# Substitutions in a minibinder against bacterial HicB

Target, HicB: MHYNGYEALVEFDEDADIFHGEVINTRDVITFQGSSAAELKQAFAESVNDYLAFCAERGEEPDKPYSGQFVVRAEPALHKALATAAKRAGVSLNKLVTTTLARAVS

Starting minibinder: QIDIKEIKKKFKEIKKILAKELKNKPKGSRTTKEFEVEGLPFIARLSKFKNTDNPHFIVRRIR

In silico complex, binder last:
Amino acid sequence: MHYNGYEALVEFDEDADIFHGEVINTRDVITFQGSSAAELKQAFAESVNDYLAFCAERGEEPDKPYSGQFVVRAEPALHKALATAAKRAGVSLNKLVTTTLARAVS
Amino acid sequence: QIDIKEIKKKFKEIKKILAKELKNKPKGSRTTKEFEVEGLPFIARLSKFKNTDNPHFIVRRIR
């Protein structure tokens, strides 16, 4: 589910007998619940809007959704091995890394 | 080090406390609480939406 740059995942909460939604692309915790797809979509949008209002009330910047950019500090030997493998495959280092990471989390 | 399991456990505890505070409140009500866990300060909000009894929960680290 996507709303205003935020992404959420939904799972069934057996203890509460309801679907539980959680925003996954922020450091802050934002959760909501619903009994149908329509309720979940509305609860998600309302939860994000309330989160933004909460931050504004406190005079704080909301946590931005993940940009897709981050810093990795690799051992020099690993860096060389990745660069060499990318060259052999005819792809950029970034492409090799992102493709490999996508497989690891799928 | 920081124990993520203890932090998640504390978040559930705080959510239960806030849910009790909201139980007899009208829809549209919300409540907040500051707390610490693993030496880190947080603030939580639980909000009742007007059109549902299913509250939503926010936790943010205090910076």
């Amino acid at each position: 589910m996507h709303y205003n740059g935020y992404e959420a995942l939904v799972e069934f909460d057996e203890d509460a007998d309801i679907f539980h939604g959680e925003v996954i692309n922020t450091r802050d915790v934002i959760t909501f619940q619903g009994s149908s797809a329509a309720e979940l979509k509305q609860a998600f949008a309302e939860s994000v809007n309330d989160y933004l209002a909460f931050c504004a009330e406190r005079g704080e910047e909301p946590d931005k959704p993940y940009s897709g950019q981050f810093v990795v500090r690799a051992e020099p030997a690993l860096h060389k091995a990745l660069a060499t493998a990318a060259k052999r495959a005819g792809v950029s280092l970034n492409k090799l890394v992102t493709t490999t990471l996508a497989r690891a989390v799928s | 080090q920081i124990d993520i399991k203890e932090i998640k456990k504390k978040f559930k505890e705080i959510k239960k406390i806030l849910a009790k505070e909201l139980k007899n409140k009208p829809k549209g009500s919300r409540t907040t609480k500051e707390f610490e866990v693993e030496g880190l300060p947080f603030i939580a909000r639980l909000s009742k939406f007007k059109n549902t009894d299913n509250p939503h929960f926010i936790v943010r680290r205090i910076r």

All structures and binding effects described here were computed rather than measured, and may be mistaken.

## Step 1: Thr31Ala

Thr31, in the binder's first strand, made no steady contact with the target. All told, the Thr31Ala variant was predicted to bind about as well as the starting design, which remained the template. Alanine made no steady contact either, so the interface probably had little to gain or lose here.

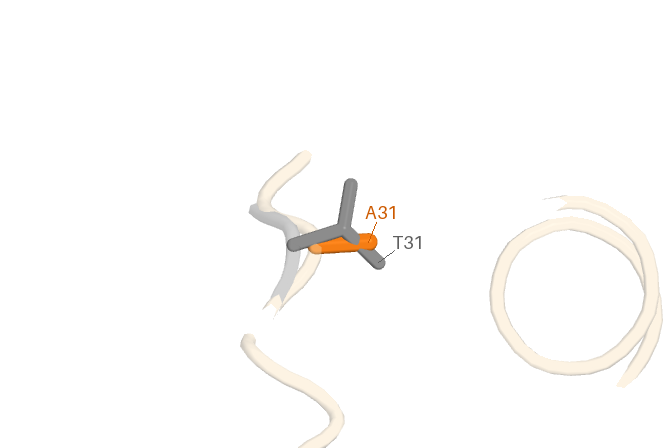
Binder Thr31Ala, with the old side chain in gray and the new in orange; target residues, blue in other close-ups, are too distant to appear. Dashes in these pictures mark polar contacts in a single prediction; the description keeps to bonds found in a majority of the models.

## Step 2: Asn51Thr

Asn51, in the binder loop between the second and third strands, only grazed target Gln42 and Glu46. With Asn51Thr, the complex was expected to form about as readily, and the template was unchanged. Threonine brushed the same residues, suggesting that this version of the loop could accommodate either side chain.

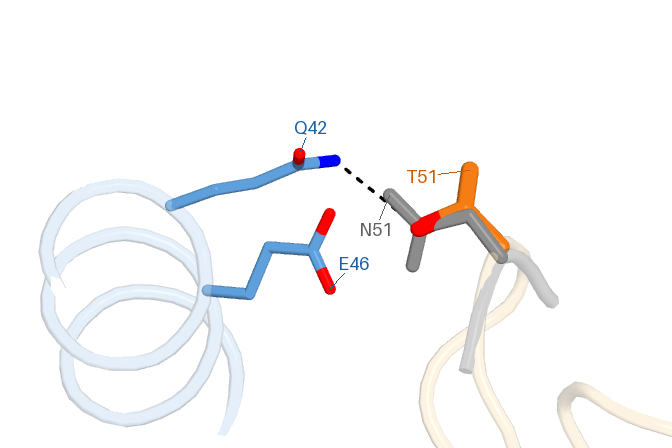
Binder Asn51Thr beside target Gln42 and Glu46.

## Step 3: Phe57His

Phe57, in the binder's third strand, paired with target Thr31 through backbone hydrogen bonding. The Phe57His variant was dropped, as its predicted binding was worse.

Histidine preserved the pairing and added a hydrogen bond to target Thr31. Elsewhere, binder Thr52 gained a hydrogen bond to target Glu39, while binder Arg45 lost its bond to the backbone of target Asp50. These contacts did not clearly explain the decline.

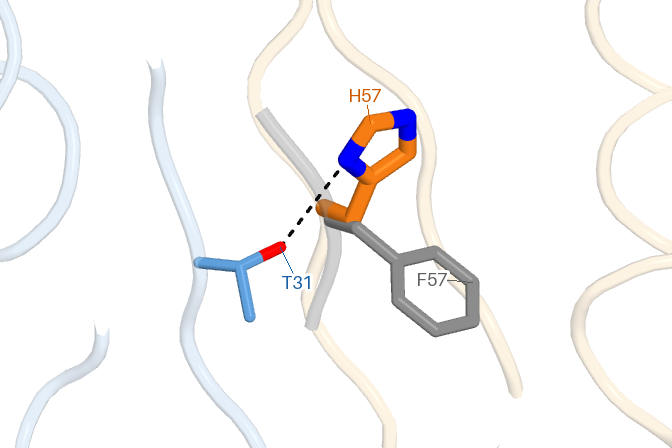
Binder Phe57His beside target Thr31.

## Step 4: Arg60Tyr

Arg60, in the binder's third strand, lay against target Asp28, formed salt bridges with Asp28 and Glu60, and hydrogen-bonded to target Tyr51 and the Glu61 backbone. In the prediction, Arg60Tyr seemed to hurt binding, so arginine stayed.

Tyrosine packed against target Asp28, Phe54 and Glu60 and hydrogen-bonded to target Arg58. New contacts also appeared elsewhere, including a salt bridge from binder Glu34 to target Arg58. Apparently these could not compensate for removing a positive charge from an acidic patch.

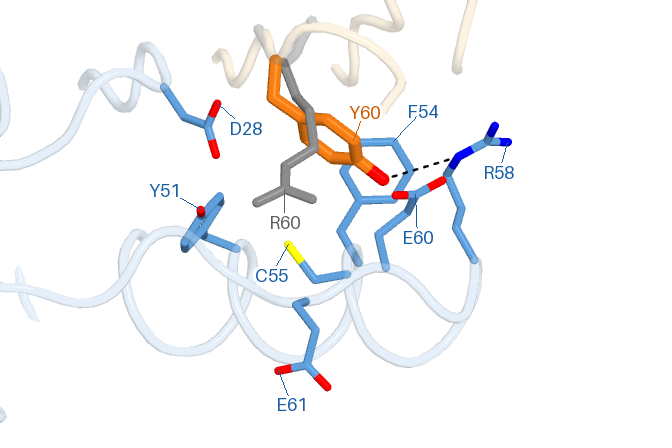
Binder Arg60Tyr among target Asp28, Tyr51, Phe54, Arg58, Glu60 and Glu61.

## Step 5: His56Ser

His56, in the binder's third strand, rested against target Phe32, Ser47 and Asp50 and hydrogen-bonded to that aspartate. His56Ser probably left the binder holding the target more tightly, according to the calculation, and this variant became the template.

Serine hydrogen-bonded to the backbone of target Thr31 and to target Ser47, against which it also packed. In the adjoining loop, binder Thr52 met target Ala43, and binder Asp53 came near the similarly charged target Glu39. A small hydroxyl side chain may have fitted this polar site better than a ring, letting the loop settle closer.

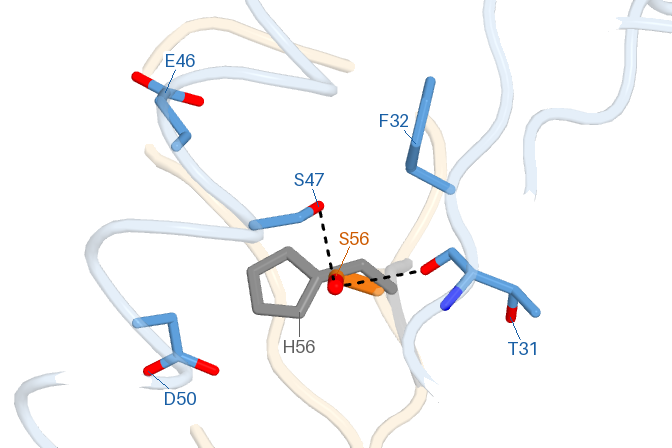
Binder His56Ser with target Thr31, Phe32, Ser47 and Asp50.

## Step 6: Ile62Leu

Ile62, near the binder's C-terminus, made only glancing contact with target Arg58. Overall, the Ile62Leu variant showed no real difference in computed binding and was not retained. Leucine was just as peripheral, so moving the side chain's branch point presumably mattered little.

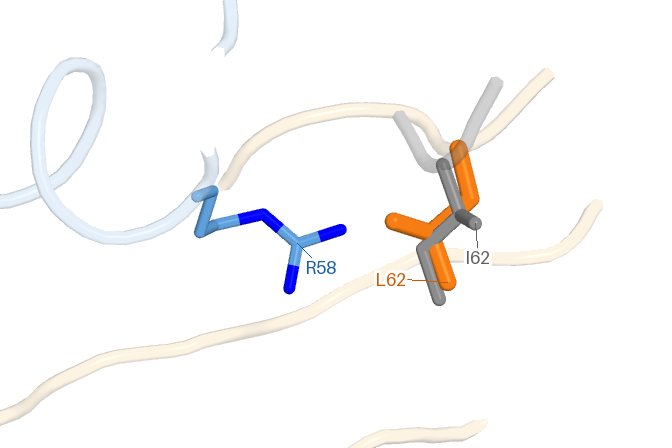
Binder Ile62Leu near target Arg58.

## Step 7: Arg45His

Arg45, in the binder's second strand, formed salt bridges with target Asp50 and Glu57, hydrogen-bonded to the Asp50 backbone and lay across target Phe54. When the binder carried Arg45His, the complex was predicted to form less readily, and the template kept arginine.

Histidine still touched Phe54 and hydrogen-bonded to Asp50, but the salt bridges disappeared, and binder Thr52 lost its contact with target Ala43. Shorter and mostly neutral, histidine was probably a poor partner for these carboxylates.

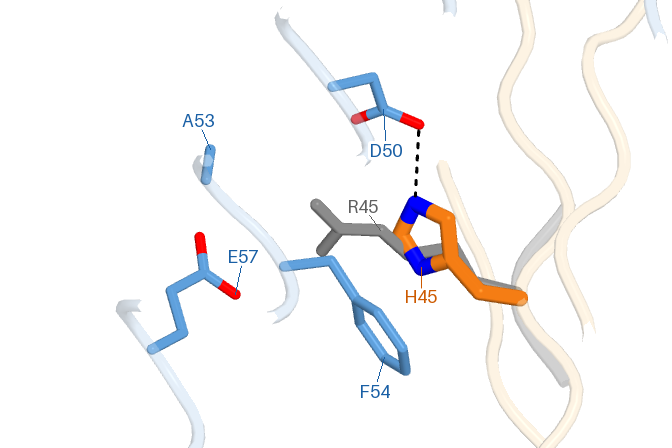
Binder Arg45His facing target Asp50, Ala53, Phe54 and Glu57.

## Step 8: Phe49Gln

Binder loop residue Phe49 lay on the target helix at Glu46, Ser47 and Asp50. The Phe49Gln variant brought neither gain nor loss in modelled binding and was set aside.

Glutamine stayed against target Glu46 and hydrogen-bonded to target Ser47, while binder Asn51 also settled against Glu46. However, binder Ser56 lost its hydrogen bonds to target Thr31 and Ser47. The gains and losses may have cancelled.

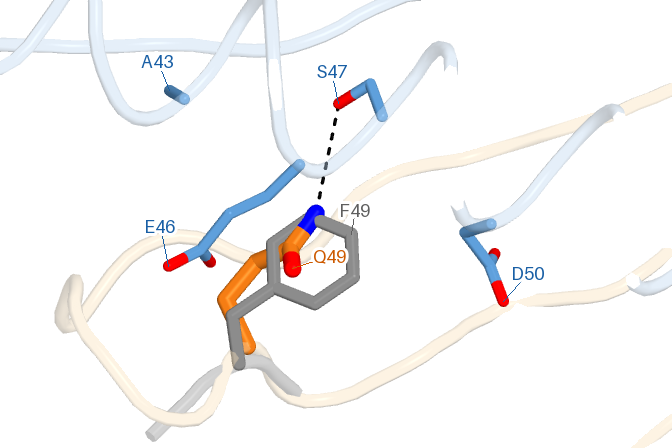
Binder Phe49Gln with target Ala43, Glu46, Ser47 and Asp50.

## Step 9: Phe49Ser

Phe49Ser replaced the same binder ring, which covered target Glu46, Ser47 and Asp50, with a much smaller group. The substitution looked neutral for predicted binding, and phenylalanine remained.

Serine hydrogen-bonded to target Glu46, and binder Lys15 to target Gln33. Packing was lost between binder Thr52 and target Ala43, and between binder Asn54 and target Ile18. As with glutamine, polar contacts seemed able to stand in for the ring.

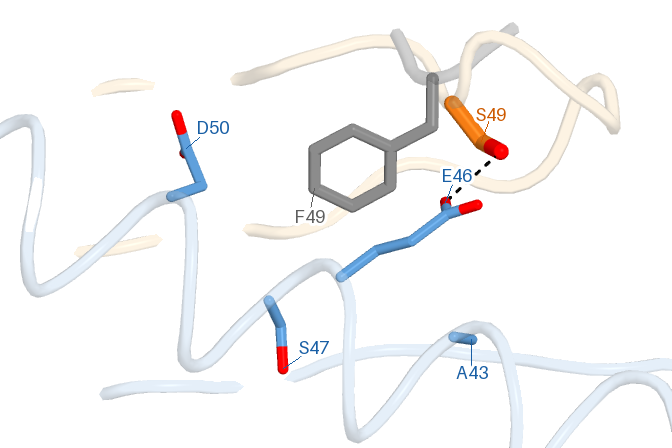
Binder Phe49Ser with target Ala43, Glu46, Ser47 and Asp50.

## Step 10: Asn54Tyr

Asn54, in the binder loop leading into the third strand, touched target Ile18 and Gln33. By the prediction, Asn54Tyr probably tightened binding, and it joined His56Ser in the template.

Tyrosine kept those contacts and extended across target Gly34, Ser35 and Glu39. The likely benefit was broader packing, since a flat ring can lie close to the backbone at a glycine, while its hydroxyl suits polar surroundings.

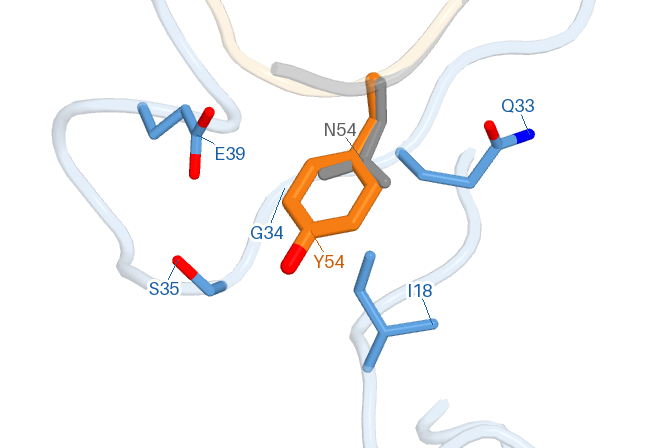
Binder Asn54Tyr against target Ile18, Gln33, Gly34, Ser35 and Glu39.

## Step 11: Asn51Thr

Asn51Thr was tried again on the current template, where binder Asn51 still only skimmed target Gln42 and Glu46. All told, this variant was predicted to bind far more weakly, and it was discarded.

The binder could not be placed reliably on the target, leaving no contacts to interpret. The same substitution had been neutral before His56Ser/Asn54Tyr. Perhaps the loop now had less room for a β-branched residue, although neither earlier change could be singled out as the cause.

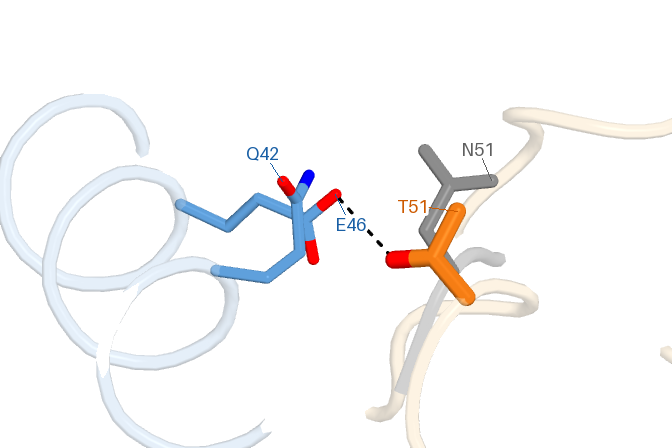
Binder Asn51Thr with target Gln42 and Glu46.

## Step 12: Asp53Gly

Binder loop residue Asp53 hydrogen-bonded through its backbone to target Glu39, which also brought like charges close together. With Asp53Gly, the complex was expected to form less readily, so aspartate was kept.

Glycine removed the repulsion but made no steady target contact. Binder Thr52 lost its packing against target Gln42 and Ala43, and binder Phe49 against target Asp50, although binder Pro55 reached target Gln33. Glycine's flexibility may have loosened the loop enough to outweigh any electrostatic relief.

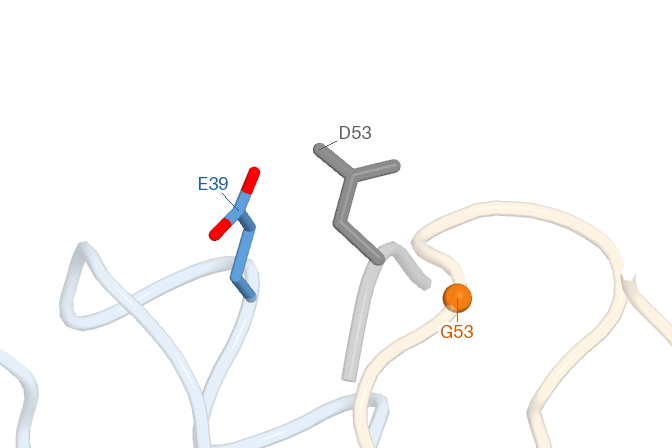
Binder Asp53Gly beside target Glu39.

## Step 13: Arg30Lys

Arg30, in the binder's first strand, formed a salt bridge with target Asp50. The Arg30Lys variant was an even trade in computed binding and was not carried forward. Lysine made the same bridge, suggesting that either positive side chain could serve.

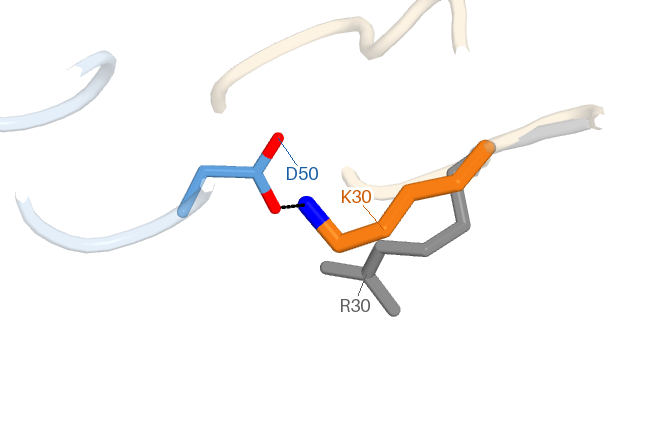
Binder Arg30Lys facing target Asp50.

## Step 14: Asn51Lys

Asn51Lys put a long, positive side chain where binder Asn51 lightly touched target Gln42 and Glu46. In the model it appeared to hurt binding severely, and the template stayed as it was.

Lysine packed against Gln42 without forming a salt bridge to Glu46. Farther away, binder Glu34 met target Phe54 and approached the negative charge of target Glu57, while binder Phe57 gained a backbone hydrogen bond to target Thr31. These shifts hinted at a less favorable seating of the binder, but did not account for so large a loss.

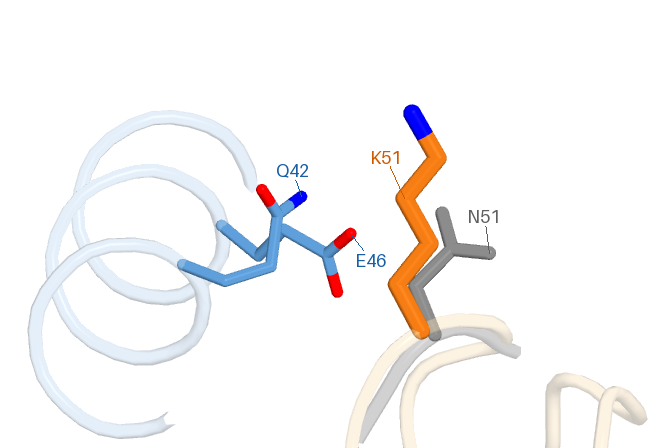
Binder Asn51Lys beside target Gln42 and Glu46.

## Step 15: Ile62Leu

Ile62Leu was repeated with Tyr54 now in the binder, and Ile62 still scarcely reaching target Arg58. It probably left the binder just as tightly bound, going by the prediction, and isoleucine remained. Leucine again only grazed Arg58, consistent with a marginal position, while binder Ser56 regained packing against target Ser47.

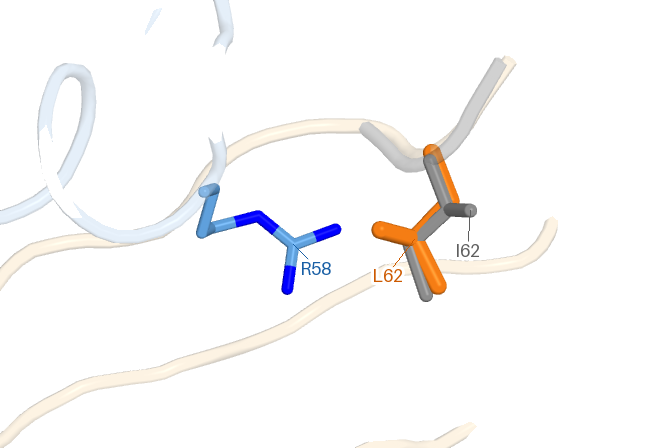
Binder Ile62Leu beside target Arg58.

## Step 16: Arg45Met

Binder Arg45 still bridged to target Asp50 and Glu57 and lay on target Phe54. On balance, the Arg45Met variant was computed to bind more weakly and was rejected.

Methionine preserved the Phe54 contact but could form no salt bridges. Binder Arg30 picked up target Glu57, and binder Ile58 exchanged contact with target Asp50 for target Ile30. Together with the histidine result, this suggested that position 45 needed positive charge as well as packing.

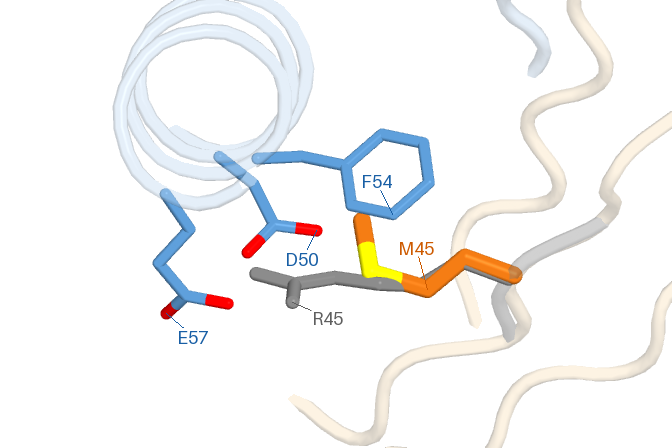
Binder Arg45Met with target Asp50, Phe54 and Glu57.

## Step 17: Asn51Ser

Asn51Ser shortened the binder side chain that brushed target Gln42 and Glu46. With this substitution, the complex was predicted to form about as readily, and the template retained asparagine.

Serine packed against Gln42 and hydrogen-bonded to Glu46 without evident benefit. Set beside threonine and lysine, it suggested that this template's loop tolerated a small polar residue without β-branching.

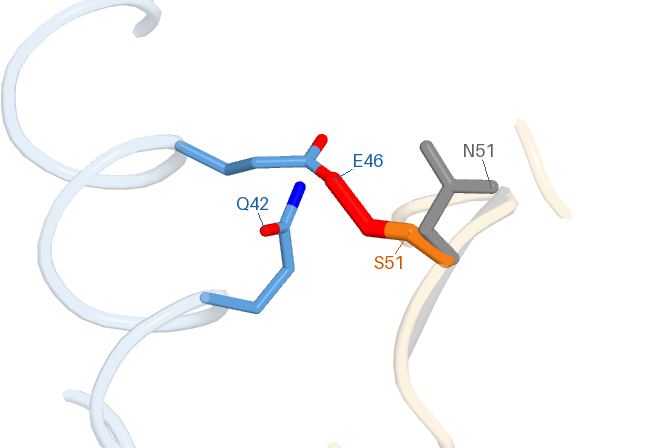
Binder Asn51Ser next to target Gln42 and Glu46.

## Step 18: Thr52Tyr

Binder loop residue Thr52 nestled against the target helix at Glu39, Gln42 and Ala43. The Thr52Tyr variant was dropped for poorer predicted binding.

Tyrosine lay farther along the helix, on target Gln42, Ala43 and Glu46. Binder Asp53 lost its backbone hydrogen bond to target Glu39, and binder Tyr54 lost contact with target Ser35. The bulky ring probably displaced its neighbors in the loop.

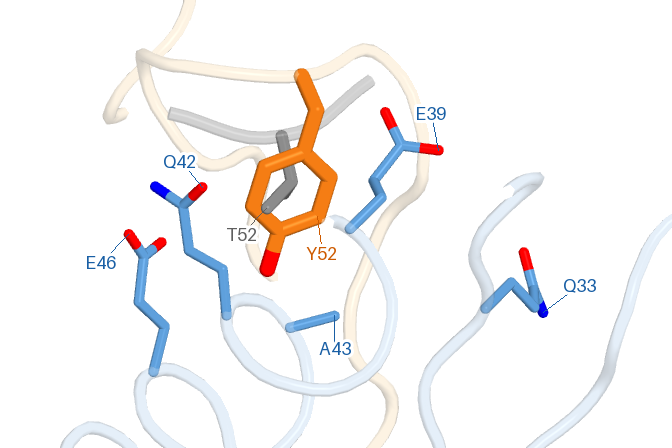
Binder Thr52Tyr among target Gln33, Glu39, Gln42, Ala43 and Glu46.

## The final design and what HicB favored

The best design carried His56Ser/Asn54Tyr. It was predicted to bind far better than the starting minibinder, with a confidently modelled interface.

Final sequence: QIDIKEIKKKFKEIKKILAKELKNKPKGSRTTKEFEVEGLPFIARLSKFKNTDYPSFIVRRIR

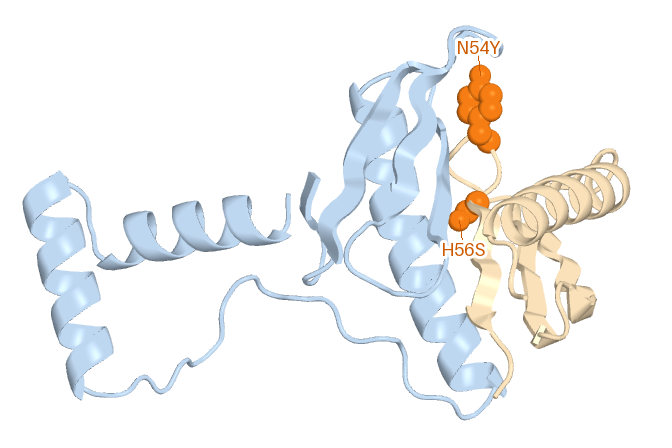
The final complex, with HicB in pale blue, the binder in pale orange and the His56Ser/Asn54Tyr side chains as orange spheres.

The modelled interface rested on strand pairing, with the backbones of binder Phe57 and Val59 bonded to target Thr31 and Val29. Around it, binder Phe11 covered target Val29, binder Ile43 and Ile58 packed against target Phe54, and binder Ser47 hydrogen-bonded to target Asp50. Of these positions only 57 was varied, and phenylalanine fared better than histidine.

The predictions favored positive side chains opposite the target's acidic patches: binder Arg45 for target Asp50 and Glu57, binder Arg60 for target Asp28 and Glu60, and either arginine or lysine at binder position 30. They also favored a small, hydrogen-bonding serine at binder position 56 and a broad tyrosine ring at 54. Binder positions 31, 49 and 62 tolerated the substitutions tried.

The predictions argued against removing the binder's charge at 45 or 60, and against a bulky ring at 52 or glycine at 53. With Tyr54 and Ser56 in place, they favored asparagine or serine at binder position 51 and strongly disfavored threonine or lysine, even though the original residue hardly met the target.